The surface this nanobody covers on Cas2, a CRISPR-associated endoribonuclease from Campylobacterales, consists of a helix face, an acidic loop and the strand that follows it. Carboxylates lie among hydrophobic side chains on the helix, while the strand offers an arginine and exposed backbone groups.

Target sequence: MGKYLITYDISDEKRVVRFAKKLEKLAMRLQYSVFYIECVKKELIEIECLIDEMINVEEDDVRIYQIKDSVYTLGKAYEIDEIFLN

Starting nanobody: QVQLVESGGGSVQAGGSLRLSCAASGSTDSIFRLGWFRQAPGKEREGVAALNTNTGRTYYANSVKGRFTVSLDNAKNTVYLQMNSLKPEDTALYYCAASEIYTSDRSFFGDFDYWGQGTQVTVSA

Folding the sequences together gives this model.
Amino acid sequence: MGKYLITYDISDEKRVVRFAKKLEKLAMRLQYSVFYIECVKKELIEIECLIDEMINVEEDDVRIYQIKDSVYTLGKAYEIDEIFLN
Amino acid sequence: QVQLVESGGGSVQAGGSLRLSCAASGSTDSIFRLGWFRQAPGKEREGVAALNTNTGRTYYANSVKGRFTVSLDNAKNTVYLQMNSLKPEDTALYYCAASEIYTSDRSFFGDFDYWGQGTQVTVSA
């Protein structure tokens, strides 16, 4: 079980909406273009494949970072543990 | 941390073949990208071949497509570079590299974090 941030910059307005709607079913949106998920490696691989299928490889940037330690939050930022307690 | 140890470099005549190996050790569970770079004297380091460790998707520089093959043995945490039809311009110091960051293909050769010490490949005419 790992903790991951998915961040993206997708140029096409229709593609970005479609991409975000898919991620909302799988992960928690933290910011406009930032999603959080806790998953096992098999699920992560499925998400990587989905991203590769949905993006335009010449225009879009998608990155996945693993959270290995605590996350520092300020202001209106959600604390990740609070999001998943329910 | 990740340690990378290359082997398999050497001298070969043009048209020949070599296979490079890179054993990865340490915290390898978090590695998304693994691959090979090279640097010839007086030139910038360039990406050669790399793969996504989770999906197996491979990426190649145009100059090596059809001649080089990158592969991964997950059981041994070892990435290979099979180099066929070698040319004198393939002469370089070859580095194994790894990254803990997934990137989409536009930047697949960018932002590698861990580097080996390199293994020399020399191709004579």

Residues are numbered sequentially along each chain, not by an antibody scheme. The target's helix face spans Lys41 to Asp52, its loop Ile55 to Asp60, and its strand Asp61 to Tyr65. All structures and effects on binding described here are computed, not measured. Each variant is made from and compared with the current lead, initially the starting nanobody.

## Variant 1: Y102L

Y102L, in CDR3, is expected to reduce affinity. The binder's Tyr102 lies against target Glu48, Val62, Arg63 and Ile64, hydrogen-bonds to Asp52, and pairs its backbone with that of Ile64. With leucine, no reliable binding pose emerges, perhaps because the shorter side chain cannot bridge helix and strand.

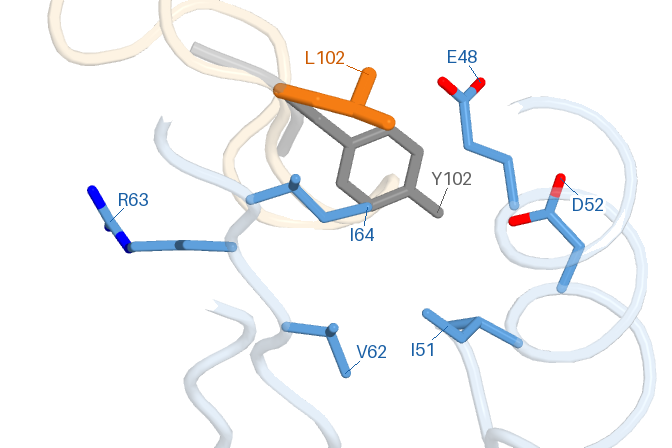
Y102L is shown with the old side chain in gray, the new in orange, and target Glu48, Ile51, Asp52 and Val62 to Ile64 in blue. These views use one predicted model apiece and draw its polar contacts as dashes; a bond that most other predictions lack is treated as absent in the text.

## Variant 2: S104W

Predicted affinity falls with S104W. In the current lead, this CDR3 serine hydrogen-bonds to the backbone of target Asp60 and Val62. The variant cannot be placed with confidence, suggesting too little room for an indole ring.

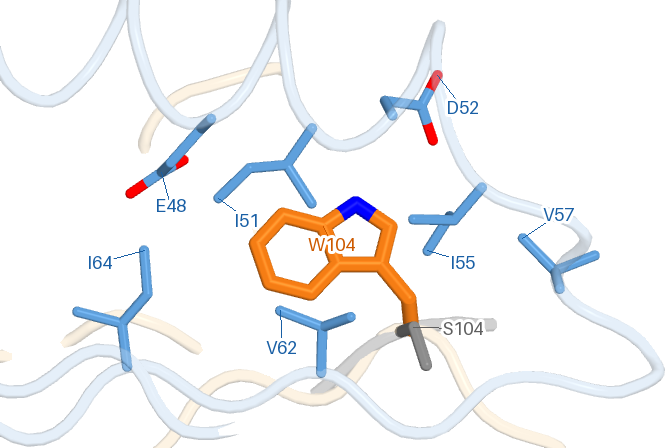
S104W appears among target residues including Ile51, Asp52, Ile55 and Val62.

## Variant 3: Y102T

Y102T is expected to hurt. Threonine retains a hydroxyl but probably lacks the reach and surface to replace tyrosine against the target's helix and strand. Its binding pose is uncertain.

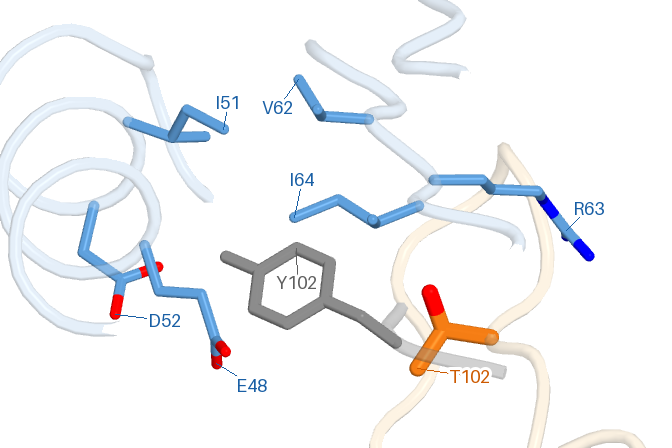
Y102T is overlaid on the current lead's pose, near target Glu48, Asp52, Arg63 and Ile64.

## Variant 4: N54R

The CDR2 mutation N54R is expected to reduce affinity. Binder Asn54 rests against target Ile45 and Glu48 and hydrogen-bonds to the latter. Arginine might seem a good partner for glutamate, yet it yields no dependable complex, so fit may matter more here than charge.

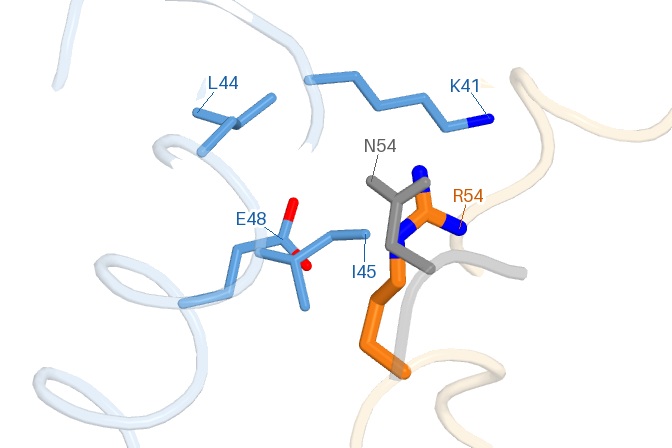
N54R is drawn with target Lys41, Leu44, Ile45 and Glu48.

## Variant 5: S104A

S104A leaves predicted affinity about the same and is not retained. Alanine loses the side-chain hydrogen bonds but keeps the backbone pairing with target Val62, while binder Thr55 gains contact with Glu48. Taken with S104W, this suggests that small size matters more than the hydroxyl.

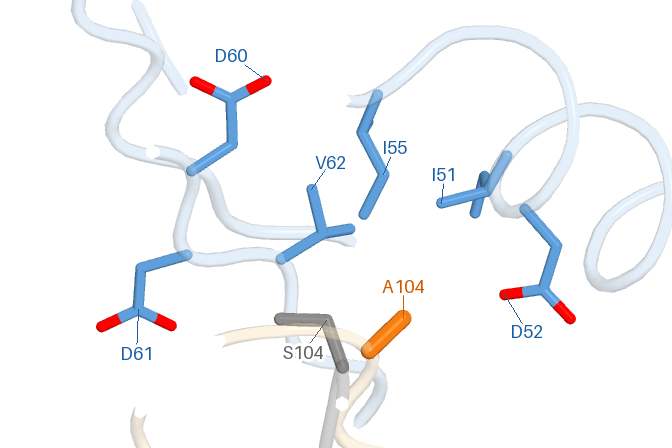
S104A sits among target residues including Asp52, Asp60 and Val62.

## Variant 6: D29E

With D29E, in CDR1, predicted affinity is essentially unchanged, and the current lead stands. Both acids only graze target Lys41, so the extra methylene appears to add nothing.

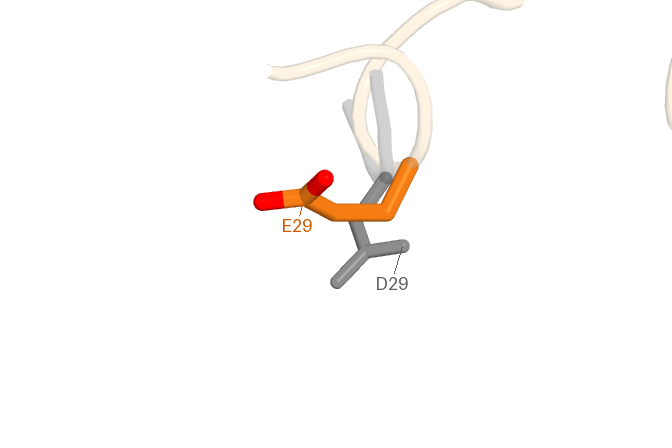
D29E is shown with no target residue close enough to draw.

## Variant 7: D105G

Predicted affinity rises sharply with D105G, in CDR3. Aspartate rests against target Val57, whereas glycine only brushes Ile55, Val57 and Asp60. Its neighbors adjust: binder Arg106 gains a backbone-to-backbone hydrogen bond with Asp60, and binder Ser104 trades its side-chain bonds to the target backbone for one to Asp52.

Removing a negative charge beside an acidic loop may relieve repulsion, and glycine's flexibility may let the two backbones fit together better. This variant becomes the current lead.

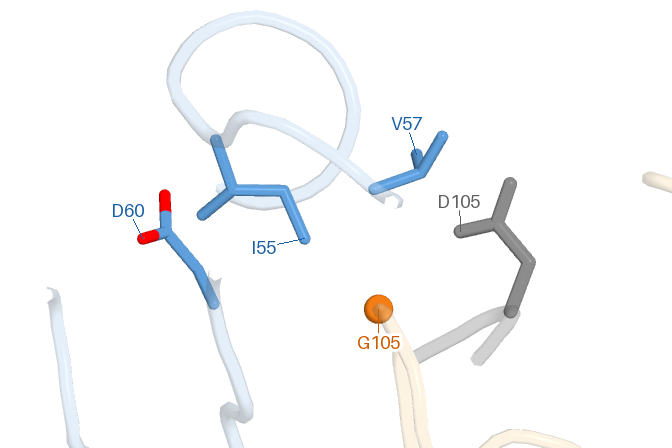
D105G lies beside target Ile55, Val57 and Asp60.

## Variant 8: R57K

R57K, in CDR2, is expected to make little difference and is not kept. Arginine forms a salt bridge with target Asp52 and hydrogen-bonds to its backbone, while lysine hardly reaches it. Those bonds therefore seem to contribute little overall.

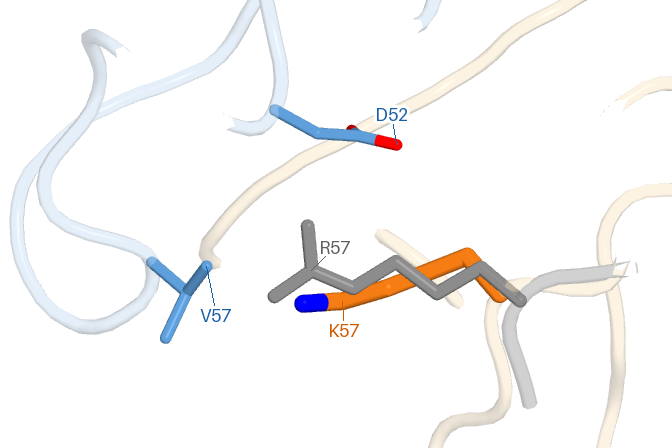
R57K is shown with target Asp52 and Val57.

## Variant 9: T55I/Y102K

Together, T55I/Y102K are expected to reduce affinity greatly. In the current lead, Thr55 of CDR2 contacts target Glu48 and Cys49, and Tyr102 spans helix and strand. The variant has no convincing pose. Losing the tyrosine is a plausible cause, given the earlier substitutions, but the two effects cannot be separated.

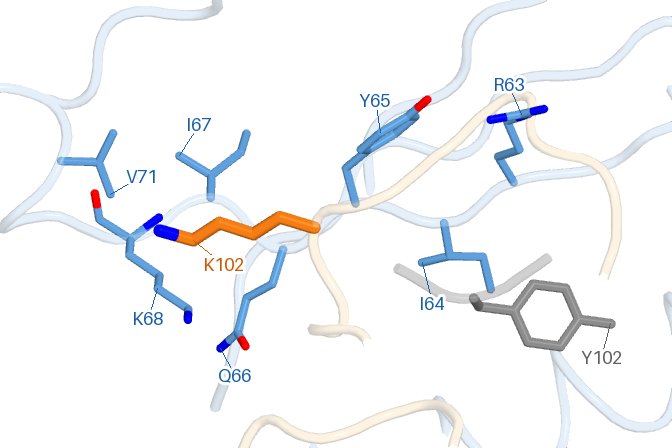
Y102K is overlaid on the current lead's pose, with target Arg63 to Lys68 and Val71 drawn.

## Variant 10: F32Y

F32Y, in CDR1, is expected to hurt. Phenylalanine lies against target Leu44 and Glu48, but tyrosine keeps only the Leu44 contact. The added hydroxyl may be hard to accommodate without shifting the ring.

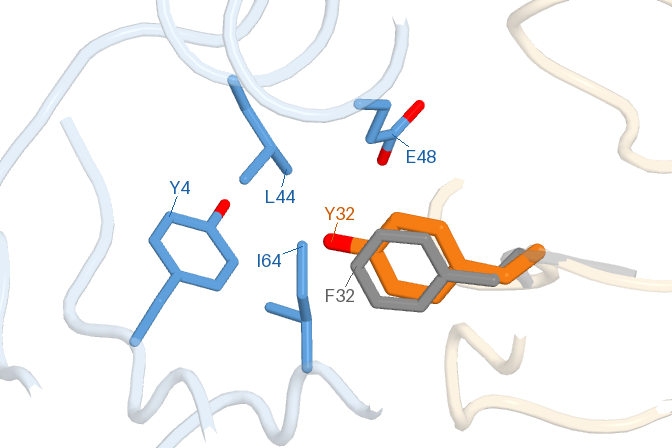
F32Y appears with target Tyr4, Leu44, Glu48 and Ile64.

## Variant 11: T103V/G110E

The CDR3 pair T103V/G110E is expected to enhance affinity substantially. Binder Thr103 only skims target Val62 and Arg63, and Gly110 has no steady contact. In the variant, Val103 packs against Arg63 and Glu110 forms a salt bridge with it.

Arginine offers both a hydrocarbon stem and a charged tip, so a nonpolar neighbor and an acid could each suit it, although neither mutation is tested alone. Both pass into the current lead.

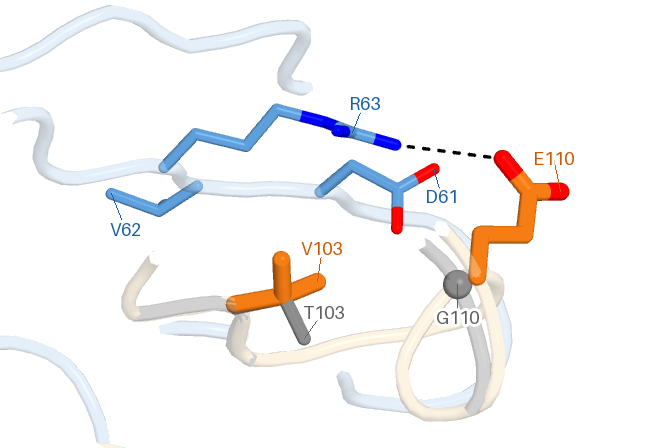
T103V/G110E is drawn with target Asp61, Val62 and Arg63.

## Variant 12: G105V

Predicted affinity falls steeply with G105V. Valine replaces glycine's glancing contacts with packing against target Val57, but binder Ser104 loses its bond to Asp52, and Arg106 its backbone bond to Asp60. This resembles the arrangement with aspartate and suggests that charge alone does not explain D105G.

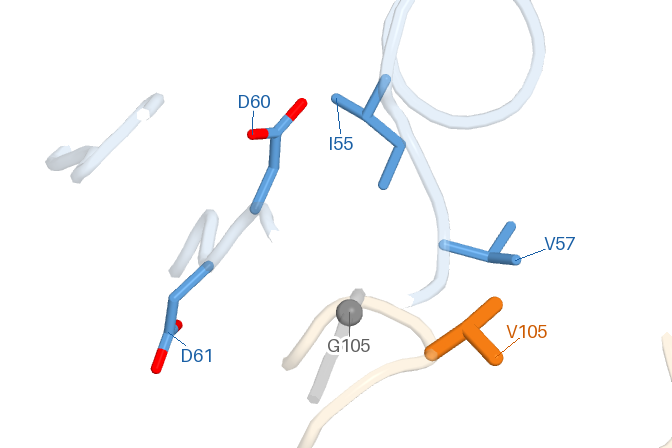
G105V sits near target Ile55, Val57, Asp60 and Asp61.

## Variant 13: G105I/S107W

G105I/S107W, both in CDR3, are expected to hurt badly. Isoleucine leans on target Val57, and tryptophan rests against Asp61 in place of serine's hydrogen bonds to it. Binder Thr55, Ser104 and Arg106 also lose interactions with Glu48, Asp52 and Glu59, respectively. Bulk at either position could be responsible.

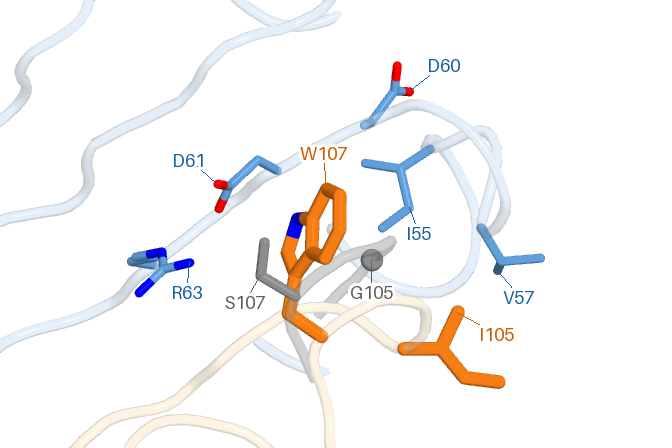
G105I/S107W is shown with target Ile55, Val57, Asp60, Asp61 and Arg63.

## Variant 14: G105K

G105K brings a large fall in predicted affinity. Lysine contacts target Val57 and forms a salt bridge with Glu58. Despite this and some gains elsewhere, the bonds from binder Ser104 to Asp52 and Arg106 to Asp60 again disappear. Acidic, nonpolar and basic side chains all fare worse than glycine, pointing to a constraint on space or backbone shape.

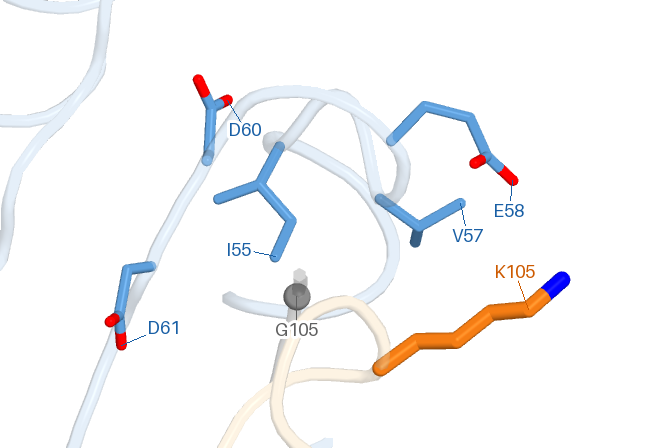
G105K lies among target residues including Val57, Glu58 and Asp60.

## Variant 15: R57Y

R57Y is expected to help. Tyrosine gives up the salt bridge to target Asp52 but still lies against that residue and also reaches target Val57. Binder Thr55 gains a hydrogen bond to Asp52, while Arg106 loses packing against Glu58 and Glu59. Since lysine makes little difference here, the benefit plausibly comes from the ring's broader contact. The mutation joins the current lead.

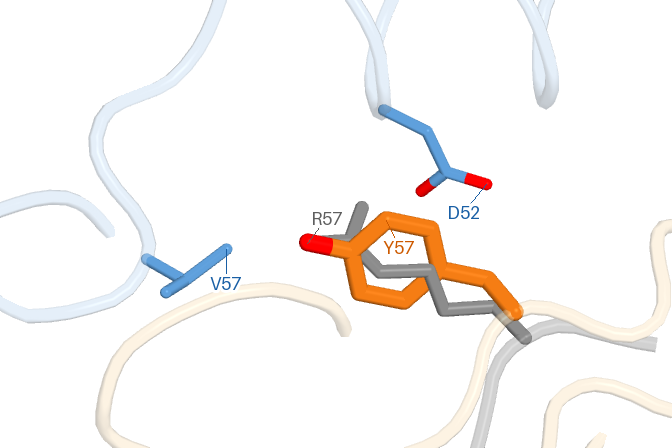
R57Y appears beside target Asp52 and Val57.

## Variant 16: Y102E/S104A

With Y102E/S104A, predicted affinity falls sharply. Both original residues pair their backbones with the target strand, and the variant has no trustworthy pose. S104A was neutral in an earlier background, so the likelier cause is exchanging the aromatic ring for a carboxylate near target Glu48.

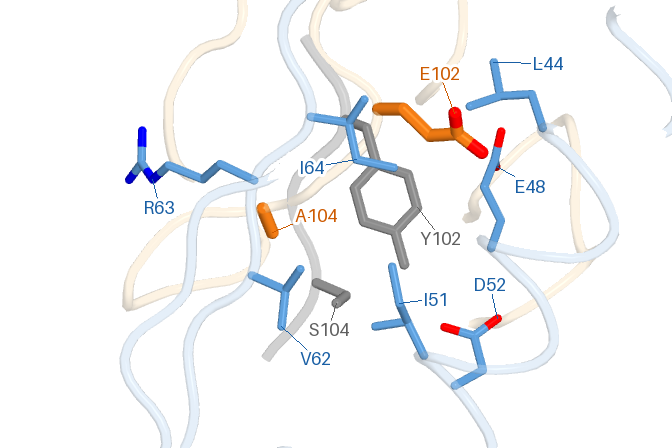
Y102E/S104A is overlaid on the current lead's pose, near target Glu48, Asp52, Val62 and Ile64.

## What the target favors

The best design carries R57Y/T103V/D105G/G110E. Its interface is modelled with confidence, and its predicted affinity is far above that of the starting nanobody.

Final sequence: QVQLVESGGGSVQAGGSLRLSCAASGSTDSIFRLGWFRQAPGKEREGVAALNTNTGYTYYANSVKGRFTVSLDNAKNTVYLQMNSLKPEDTALYYCAASEIYVSGRSFFEDFDYWGQGTQVTVSA

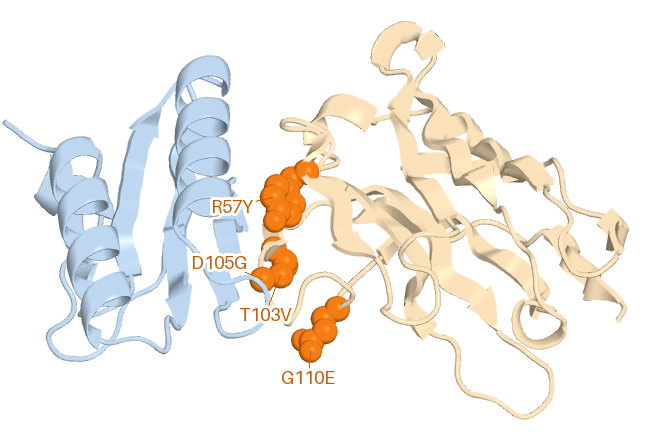
The whole complex shows the target in pale blue and the binder in pale orange, with the side chains of R57Y/T103V/D105G/G110E as orange spheres.

The predictions favor a CDR3 that pairs its backbone with the target strand through binder positions 102 and 104. Tyrosine suits 102, where it spans helix and strand, and a small residue suits 104. Glycine is preferred at 105, apparently helping binder Arg106 engage the backbone of the acidic loop. Target Arg63 is well served by the binder's nonpolar Val103 and acidic Glu110 together, alongside Asp111.

Along the helix, the predictions favor keeping binder Phe32 and the compact, polar Asn54, with tyrosine at 57 reaching toward the loop. They argue against replacing Tyr102, placing bulk at 104, adding a side chain at 105 or a hydroxyl at 32, and introducing a positive charge merely because a target acid is nearby.